# Designing an antibody against YcgZ

The target is YcgZ, a two-component-system connector protein from Pantoea. The site is largely helical and rich in arginine and lysine, with aromatic and aliphatic side chains lying among the charges. The binder is an antibody Fv, a pair of heavy-chain and light-chain variable domains.

Target sequence: MPDKSSETLSCTLREQHLSDEAAIRYLTVGKIVCELMSAEKPINRKAICCKLLKRLEHAGCQEEERVYYRLIRMLFGRY

Starting design: VH: EVKLEESGGGLVQPGGSMKLSCAASGFTFSDYLMNWVRQSPEKGLEWVAEIQSMGDIVAIYYAESVKERFTILRDDSKSSVYLQMNSLRAEDTGIYYCSRPPDGDDEDYDMVMGVWGAGTTVTVSS VL: DIQMTQSPTSLSASVGETVTITCRTSENINNEITWYQQKQGKSPQVLVYNNDKLDDGVPSRFSGSGSGTQYSLKINSLQPEDFGTYYCQHYYRLPWTFGGGTKLEIK

In silico complex, binder last:
Amino acid sequence: MPDKSSETLSCTLREQHLSDEAAIRYLTVGKIVCELMSAEKPINRKAICCKLLKRLEHAGCQEEERVYYRLIRMLFGRY
Amino acid sequence: EVKLEESGGGLVQPGGSMKLSCAASGFTFSDYLMNWVRQSPEKGLEWVAEIQSMGDIVAIYYAESVKERFTILRDDSKSSVYLQMNSLRAEDTGIYYCSRPPDGDDEDYDMVMGVWGAGTTVTVSS
Amino acid sequence: DIQMTQSPTSLSASVGETVTITCRTSENINNEITWYQQKQGKSPQVLVYNNDKLDDGVPSRFSGSGSGTQYSLKINSLQPEDFGTYYCQHYYRLPWTFGGGTKLEIK
């Protein structure tokens, strides 16, 4: 019989990762980067920040606002 | 020496207008977000507004109590942040501080009000 | 808005004592809290951020603790320079709100 424990562990790690706020930030940036690539646009701090500001404007709940705001502050940070 | 210096406060009648200035020195002003915070005996410390710019992109946020009456502006070429206050009310009375985050690599520092000016007093009195 | 309820409002203590100031929050703020000290006639200064991280130059007799909706600032072995007003502030989400302050006075 096939071992089912590896499938259970993979699903558990995926769920745990998705519920982590840091993981949600990573996924958000990844989606934005994919959007920019699909539109054949430059990938840089300005472009990502403009996408985040638009998402923040249309955010549906306070938890979305928090994620977008934190990402914007990270991108506006000093280099 | 990092320094923030507020000015422009004074006595104003209800319904009046006033513009506060905050002059910065000793650091690269354009690298920092700026906040206005006010303090009164009745309400204590109250965040008012926040502004950060990255080139021509600006992120601006206001406390609900001042939204549509106050305008935060920055001029990076003059290393200054401003607060235009219109339709002033008695409850706007207080000491107004500008502030910026502390220096450091900790991502939590961007969320902290680390450097403050000495403040400028605004009195809205009938 | 996240409400920050600070207690006590005032506190009298002697040099050498240990005191604790408490801040309760209306929702979980995930340890995203800053403690400020304000001496009379001065602007606030950061003591502790992210719940338990001391800002540079802050004496180790200051410590922050807590989680969820309840947080504390502890001052061990009070010194004369520690008297003043203490404020908590969250940075979990806009708007940033402050506690009402705790005035620490010499007994």

Residues are numbered sequentially along each chain, not by an antibody convention. All structures here are computed, and each outcome is a prediction drawn from the modelled interface, not a measurement. Each mutant is made from, and compared with, the best design so far, called the template.

## 1. Heavy-chain isoleucine 57 to serine

Ile57, in CDR-H2, rests against target Lys46 and Cys50. On this prediction, serine would make binding weaker.

The mutant has no reliably placed complex, so its contacts cannot be read. A small polar side chain probably cannot supply the nonpolar surface that isoleucine offers. The template is unchanged.

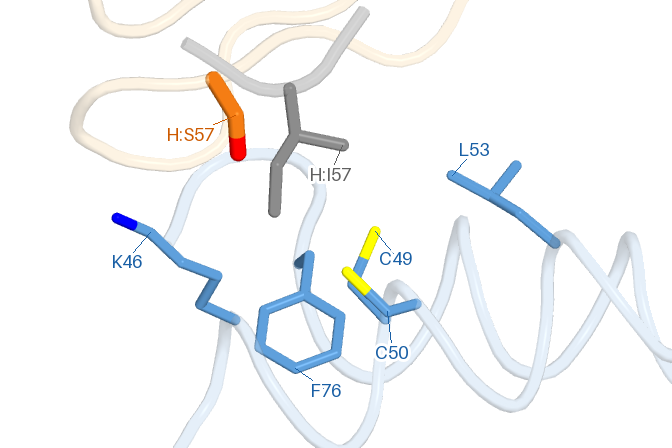
Heavy-chain isoleucine 57 (gray) to serine (orange), with target Lys46, Cys49, Cys50, Leu53 and Phe76 in blue. The close-ups each come from a single predicted structure, whose polar contacts are dashed; some don't hold up in repeat predictions, and the text doesn't count them.

## 2. Heavy-chain aspartate 108 to asparagine

Asp108, in CDR-H3, only grazes target Arg70. With this replacement, predicted binding is essentially unaffected.

Asparagine has a similar shape but no charge, and it makes no lasting target contact. The original contact is probably too marginal to matter. The template keeps aspartate.

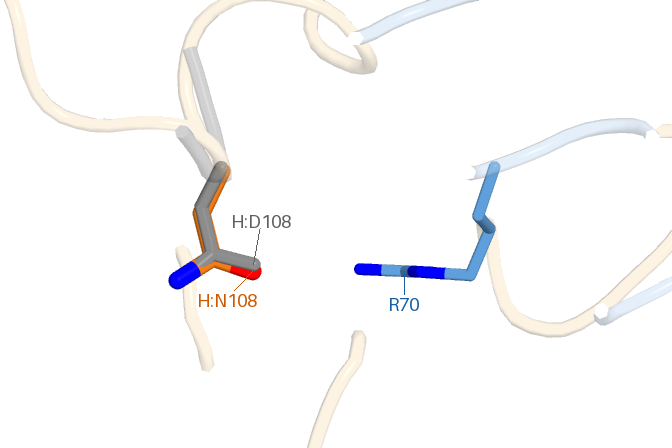
Heavy-chain aspartate 108 to asparagine, with target Arg70.

## 3. Light-chain tyrosine 91 to alanine

Tyr91, in CDR-L3, also just reaches target Arg70. The change to alanine is neutral for modelled binding.

Ala91 brushes target Arg66 and Arg70. Since a whole ring can go without evident cost, it seems to contribute little. The replacement is not carried forward.

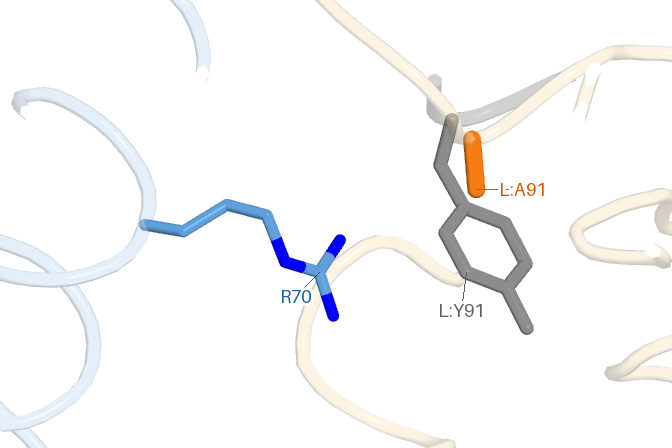
Light-chain tyrosine 91 to alanine, with target Arg70.

## 4. Light-chain tyrosine 92 to leucine

Tyr92, in CDR-L3, lies against target Arg66 and forms a backbone hydrogen bond with it. It would seem that leucine leaves predicted affinity where it was.

Leu92 keeps both interactions. A backbone bond needs no particular side chain, and leucine apparently covers the arginine well enough. Tyrosine stays.

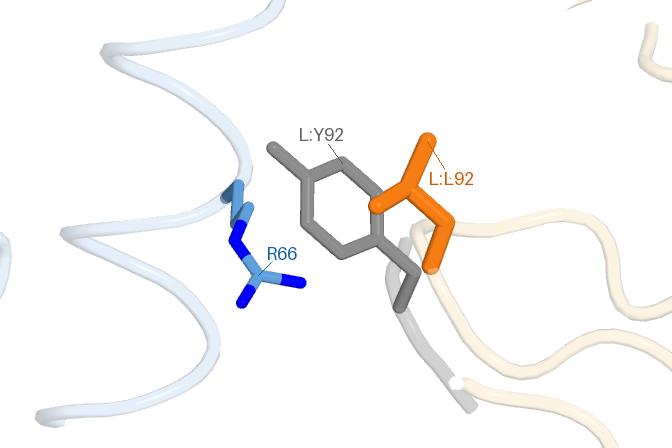
Light-chain tyrosine 92 to leucine, with target Arg66.

## 5. Heavy-chain aspartate 31 to lysine and light-chain tyrosine 92 to glutamine

Heavy-chain Asp31, in CDR-H1, grazes target Phe76, while light-chain Tyr92 holds target Arg66. On this prediction, the pair would make binding no different.

Lys31 only brushes target Arg78 and Tyr79, and Gln92 preserves the backbone bond and the packing. Heavy-chain Ala59 gains contact with target Phe76, without evident benefit. The main interactions seem undisturbed, and neither replacement is kept.

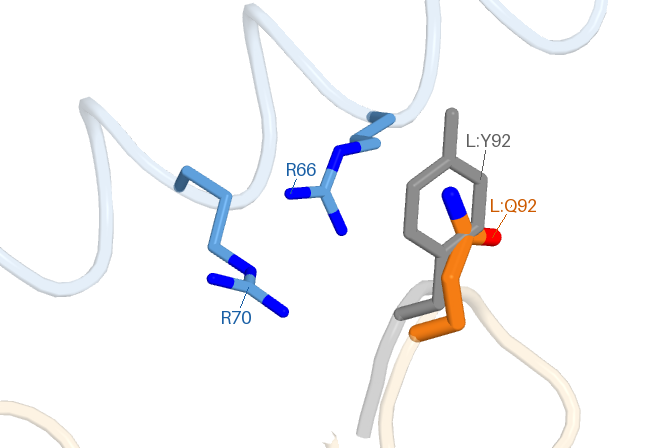
Light-chain tyrosine 92 to glutamine, with target Arg66 and Arg70.

## 6. Heavy-chain tyrosine 32 to arginine and light-chain leucine 94 to tyrosine

Heavy-chain Tyr32, in CDR-H1, has no stable target contact. Light-chain Leu94, in CDR-L3, sits against target Tyr69. With these replacements, predicted binding suffers.

No dependable binding geometry emerges. The larger tyrosine may crowd target Tyr69, or the new arginine may be repelled by the basic surface, but the two effects cannot be separated. Both replacements are dropped.

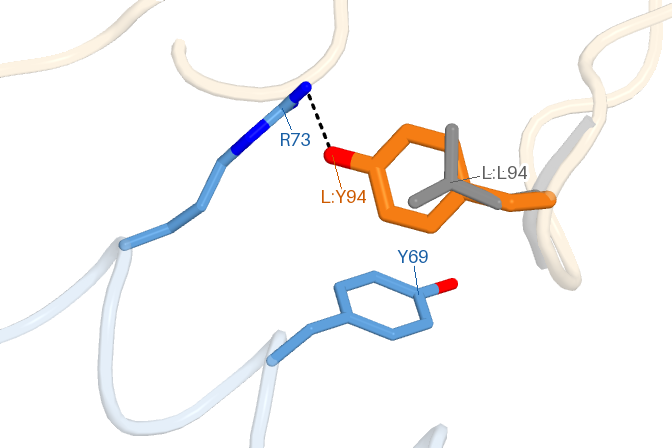
Light-chain leucine 94 to tyrosine, with target Tyr69 and Arg73.

## 7. Heavy-chain glutamine 52 to glutamate and serine 53 to tyrosine

In CDR-H2, Gln52 leans on target Phe76, which Ser53 scarcely reaches. The double change hurts computed binding.

The antibody's placement is again uncertain. A carboxylate may be poorly accommodated beside the phenyl ring, or tyrosine may be too bulky for its place in the loop. Neither replacement can be blamed alone, and the template stands.

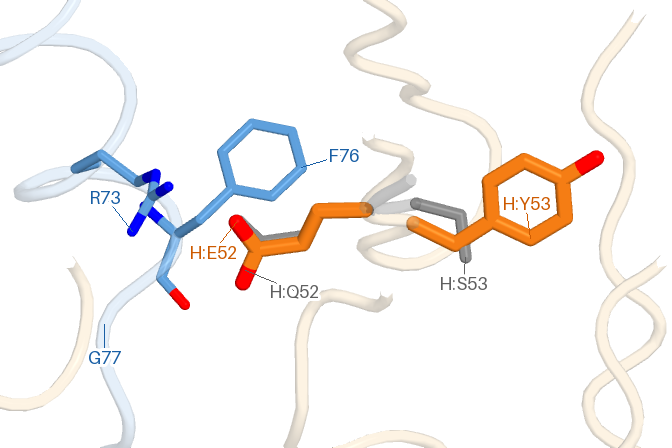
Heavy-chain glutamine 52 to glutamate and serine 53 to tyrosine, with target Arg73, Phe76 and Gly77.

## 8. Heavy-chain methionine 54 to glutamate

Met54, in CDR-H2, contacts target Arg45, Lys46, Cys49 and Phe76. Glutamate would seem to leave expected affinity about where it was.

Glu54 forms a salt bridge with target Arg45 and still meets Phe76, but gives up the other packing. The gain and the loss plausibly cancel. Methionine stays.

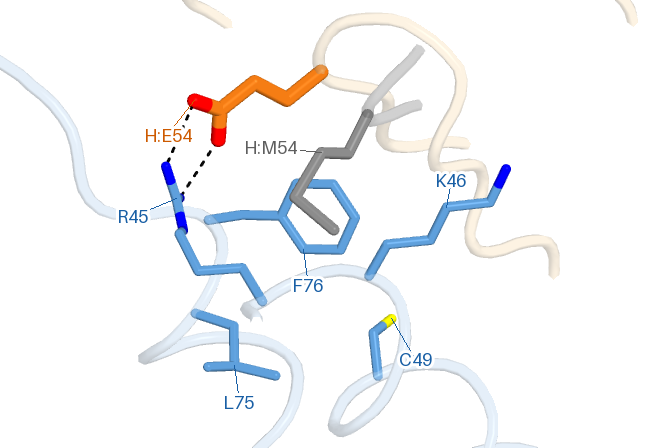
Heavy-chain methionine 54 to glutamate, with target Arg45, Lys46, Cys49, Leu75 and Phe76.

## 9. Heavy-chain isoleucine 57 to leucine and light-chain asparagine 30 to histidine

Heavy-chain Ile57 touches target Lys46 and Cys50, and light-chain Asn30, in CDR-L1, grazes target Arg66. On this prediction, the pair would make binding stronger.

Leu57 keeps isoleucine's partners and adds target Cys49, Leu53 and Phe76. Heavy-chain Ala59 also meets that phenylalanine, whereas His30 makes no lasting contact. Leucine branches farther from the backbone than isoleucine and may fit this hydrophobic patch better, although its effect is not isolated. This mutant, with both replacements, becomes the template.

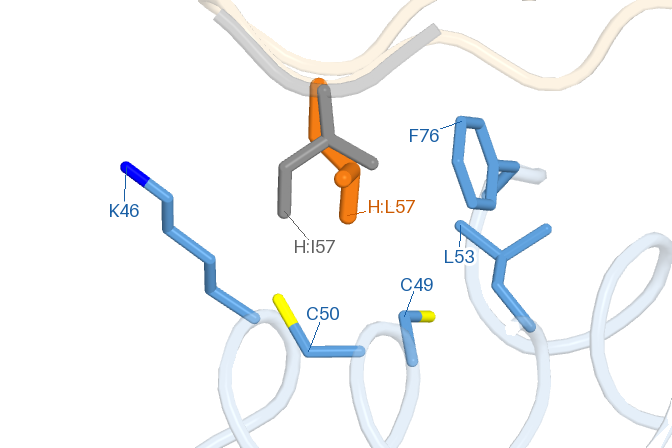
Heavy-chain isoleucine 57 to leucine, with target Lys46, Cys49, Cys50, Leu53 and Phe76.

## 10. Light-chain tyrosine 91 to valine

In the new template, Tyr91 lightly touches target Arg66 and Arg70. With valine here, modelled binding is unaffected.

Val91 makes a backbone hydrogen bond to target Arg70, while a salt bridge between heavy-chain Glu107 and target Arg25 disappears. These may offset each other, and as with alanine, the ring appears dispensable. The template is unchanged.

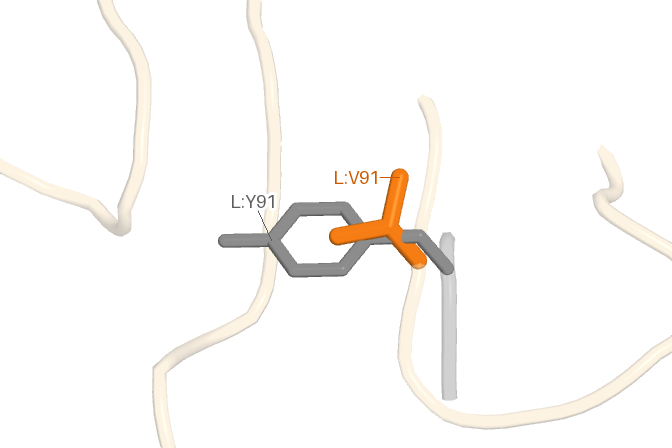
Light-chain tyrosine 91 to valine, with no target residue near enough to be drawn.

## 11. Light-chain arginine 93 to phenylalanine

Arg93, in CDR-L3, lies against target Gln62 and hydrogen-bonds to it. The change to phenylalanine helps predicted binding.

Phe93 loses the hydrogen bond but spreads across target Gln62, Glu63 and Arg66. Long polar side chains have nonpolar stems on which a ring can rest, and removing a positive charge near target Arg66 may also help. This mutant becomes the template.

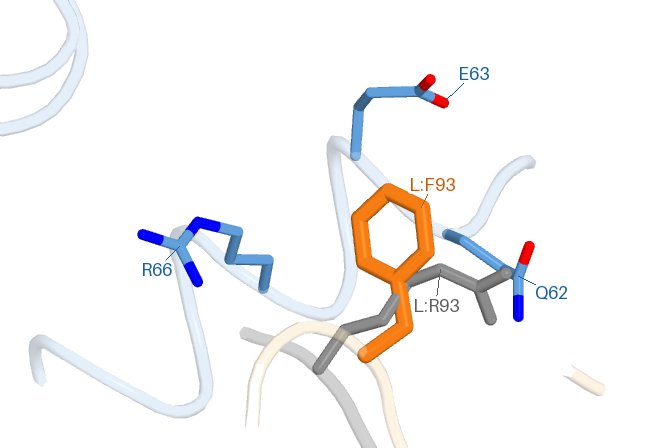
Light-chain arginine 93 to phenylalanine, with target Gln62, Glu63 and Arg66.

## 12. Heavy-chain leucine 33 to methionine

Leu33, in CDR-H1, rests on target Arg73. It would seem that methionine leaves computed affinity where it was.

Met33 meets the same arginine, so the two similarly sized nonpolar residues probably do the same job. The salt bridge from heavy-chain Glu107 to target Arg25 is lost here too, at no clear cost. Leucine stays.

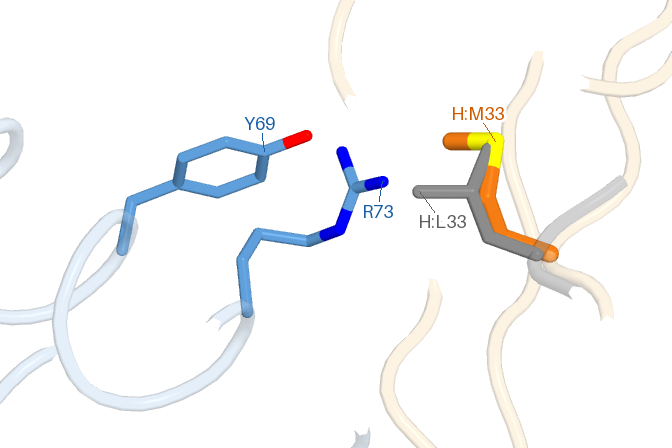
Heavy-chain leucine 33 to methionine, with target Tyr69 and Arg73.

## 13. Light-chain tyrosine 92 to phenylalanine

Tyr92 still holds target Arg66 through packing and a backbone bond. On this prediction, removing its hydroxyl would make binding no different.

Phe92 retains both interactions, as leucine and glutamine do, suggesting that side-chain identity matters little here. Light-chain His30 gains contact with target Leu18, without evident benefit. The replacement is not kept.

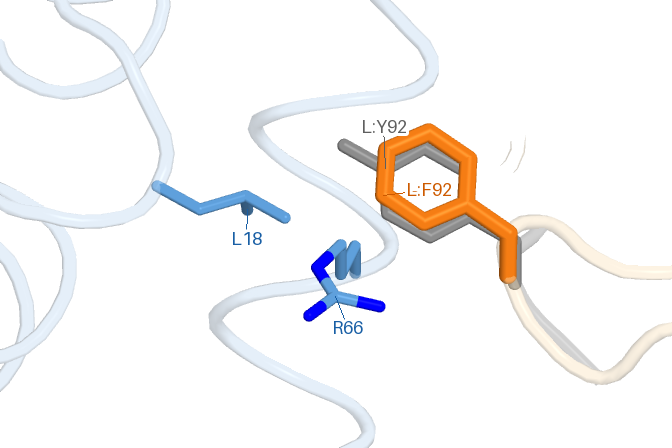
Light-chain tyrosine 92 to phenylalanine, with target Leu18 and Arg66.

## 14. Heavy-chain aspartate 105 to serine

Asp105, in CDR-H3, has no consistent partner on the target. With serine in its place, predicted binding is unaffected.

Ser105 finds no partner either, which probably explains the indifference. Neighbouring heavy-chain Gly104 gains a backbone hydrogen bond to target Arg78, to little apparent effect. The template keeps aspartate.

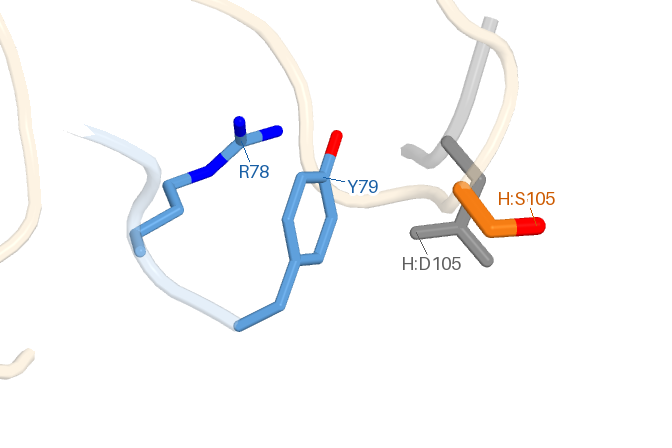
Heavy-chain aspartate 105 to serine, with target Arg78 and Tyr79.

## 15. Heavy-chain glutamine 52 to arginine

Gln52, in CDR-H2, lies against target Phe76. The change to arginine helps modelled binding.

Arg52 packs against target Arg73 and Phe76, and hydrogen-bonds to target Tyr69 and the backbone of Gly77. Heavy-chain Asp31 now meets target Tyr79, and heavy-chain Leu33 gains packing and a backbone-to-backbone hydrogen bond with target Arg78. In exchange, heavy-chain Met54 loses target Lys46 and Cys49, and heavy-chain Leu57 loses target Cys50.

Arginine's reach and hydrogen-bond donors, together with the new hold on the target's tail, apparently outweigh these losses and the nearby positive charge of target Arg73. This mutant becomes the template.

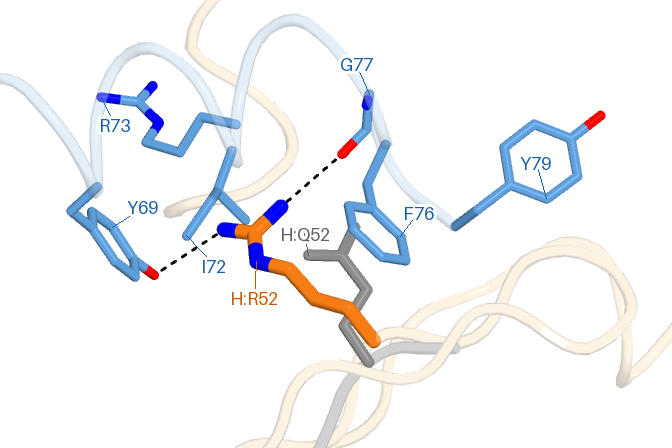
Heavy-chain glutamine 52 to arginine, with target Tyr69, Ile72, Arg73, Phe76, Gly77 and Tyr79.

## The resulting design

The best design overall is mutant 15. It carries heavy-chain glutamine 52 to arginine and isoleucine 57 to leucine, with light-chain asparagine 30 to histidine and arginine 93 to phenylalanine. Its predicted binding is far better than that of the starting design, and its interface is modelled with confidence.

Final design: VH: EVKLEESGGGLVQPGGSMKLSCAASGFTFSDYLMNWVRQSPEKGLEWVAEIRSMGDLVAIYYAESVKERFTILRDDSKSSVYLQMNSLRAEDTGIYYCSRPPDGDDEDYDMVMGVWGAGTTVTVSS VL: DIQMTQSPTSLSASVGETVTITCRTSENIHNEITWYQQKQGKSPQVLVYNNDKLDDGVPSRFSGSGSGTQYSLKINSLQPEDFGTYYCQHYYFLPWTFGGGTKLEIK

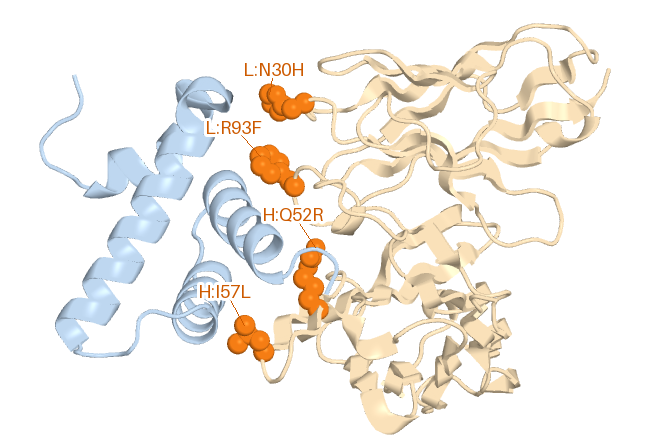
The whole final complex, with the target in pale blue, the binder in pale orange and the replaced side chains as orange spheres.

## What YcgZ wants from a binder

The predictions favor a CDR-H2 built around target Phe76. At heavy-chain position 52 they prefer arginine, a long hydrogen-bond donor that reaches target Tyr69 and Gly77. At heavy-chain position 57 they prefer an aliphatic residue, probably leucine, although it is tested only alongside light-chain His30. At light-chain position 93, they favor an aromatic ring lying over target Gln62, Glu63 and Arg66.

Acidic residues complement the basic surface in the final model: heavy-chain Asp56 pairs with target Lys46, heavy-chain Asp108 and Asp110 with target Arg73, and light-chain Glu32 with target Arg66 and Arg70. Heavy-chain Tyr61 and Met111 and light-chain Trp96 surround target Tyr69. Of these binder residues only Asp108 is varied, and that is before it has this salt bridge.

Light-chain positions 91 and 92 and heavy-chain positions 33, 54 and 105 tolerate the replacements tried but gain nothing from them. The predictions disfavor serine at heavy-chain position 57, heavy-chain Glu52 combined with Tyr53, and heavy-chain Arg32 combined with light-chain Tyr94. They also caution against choosing by charge alone: on this basic site, an added salt bridge can be neutral while a well-placed arginine improves predicted binding.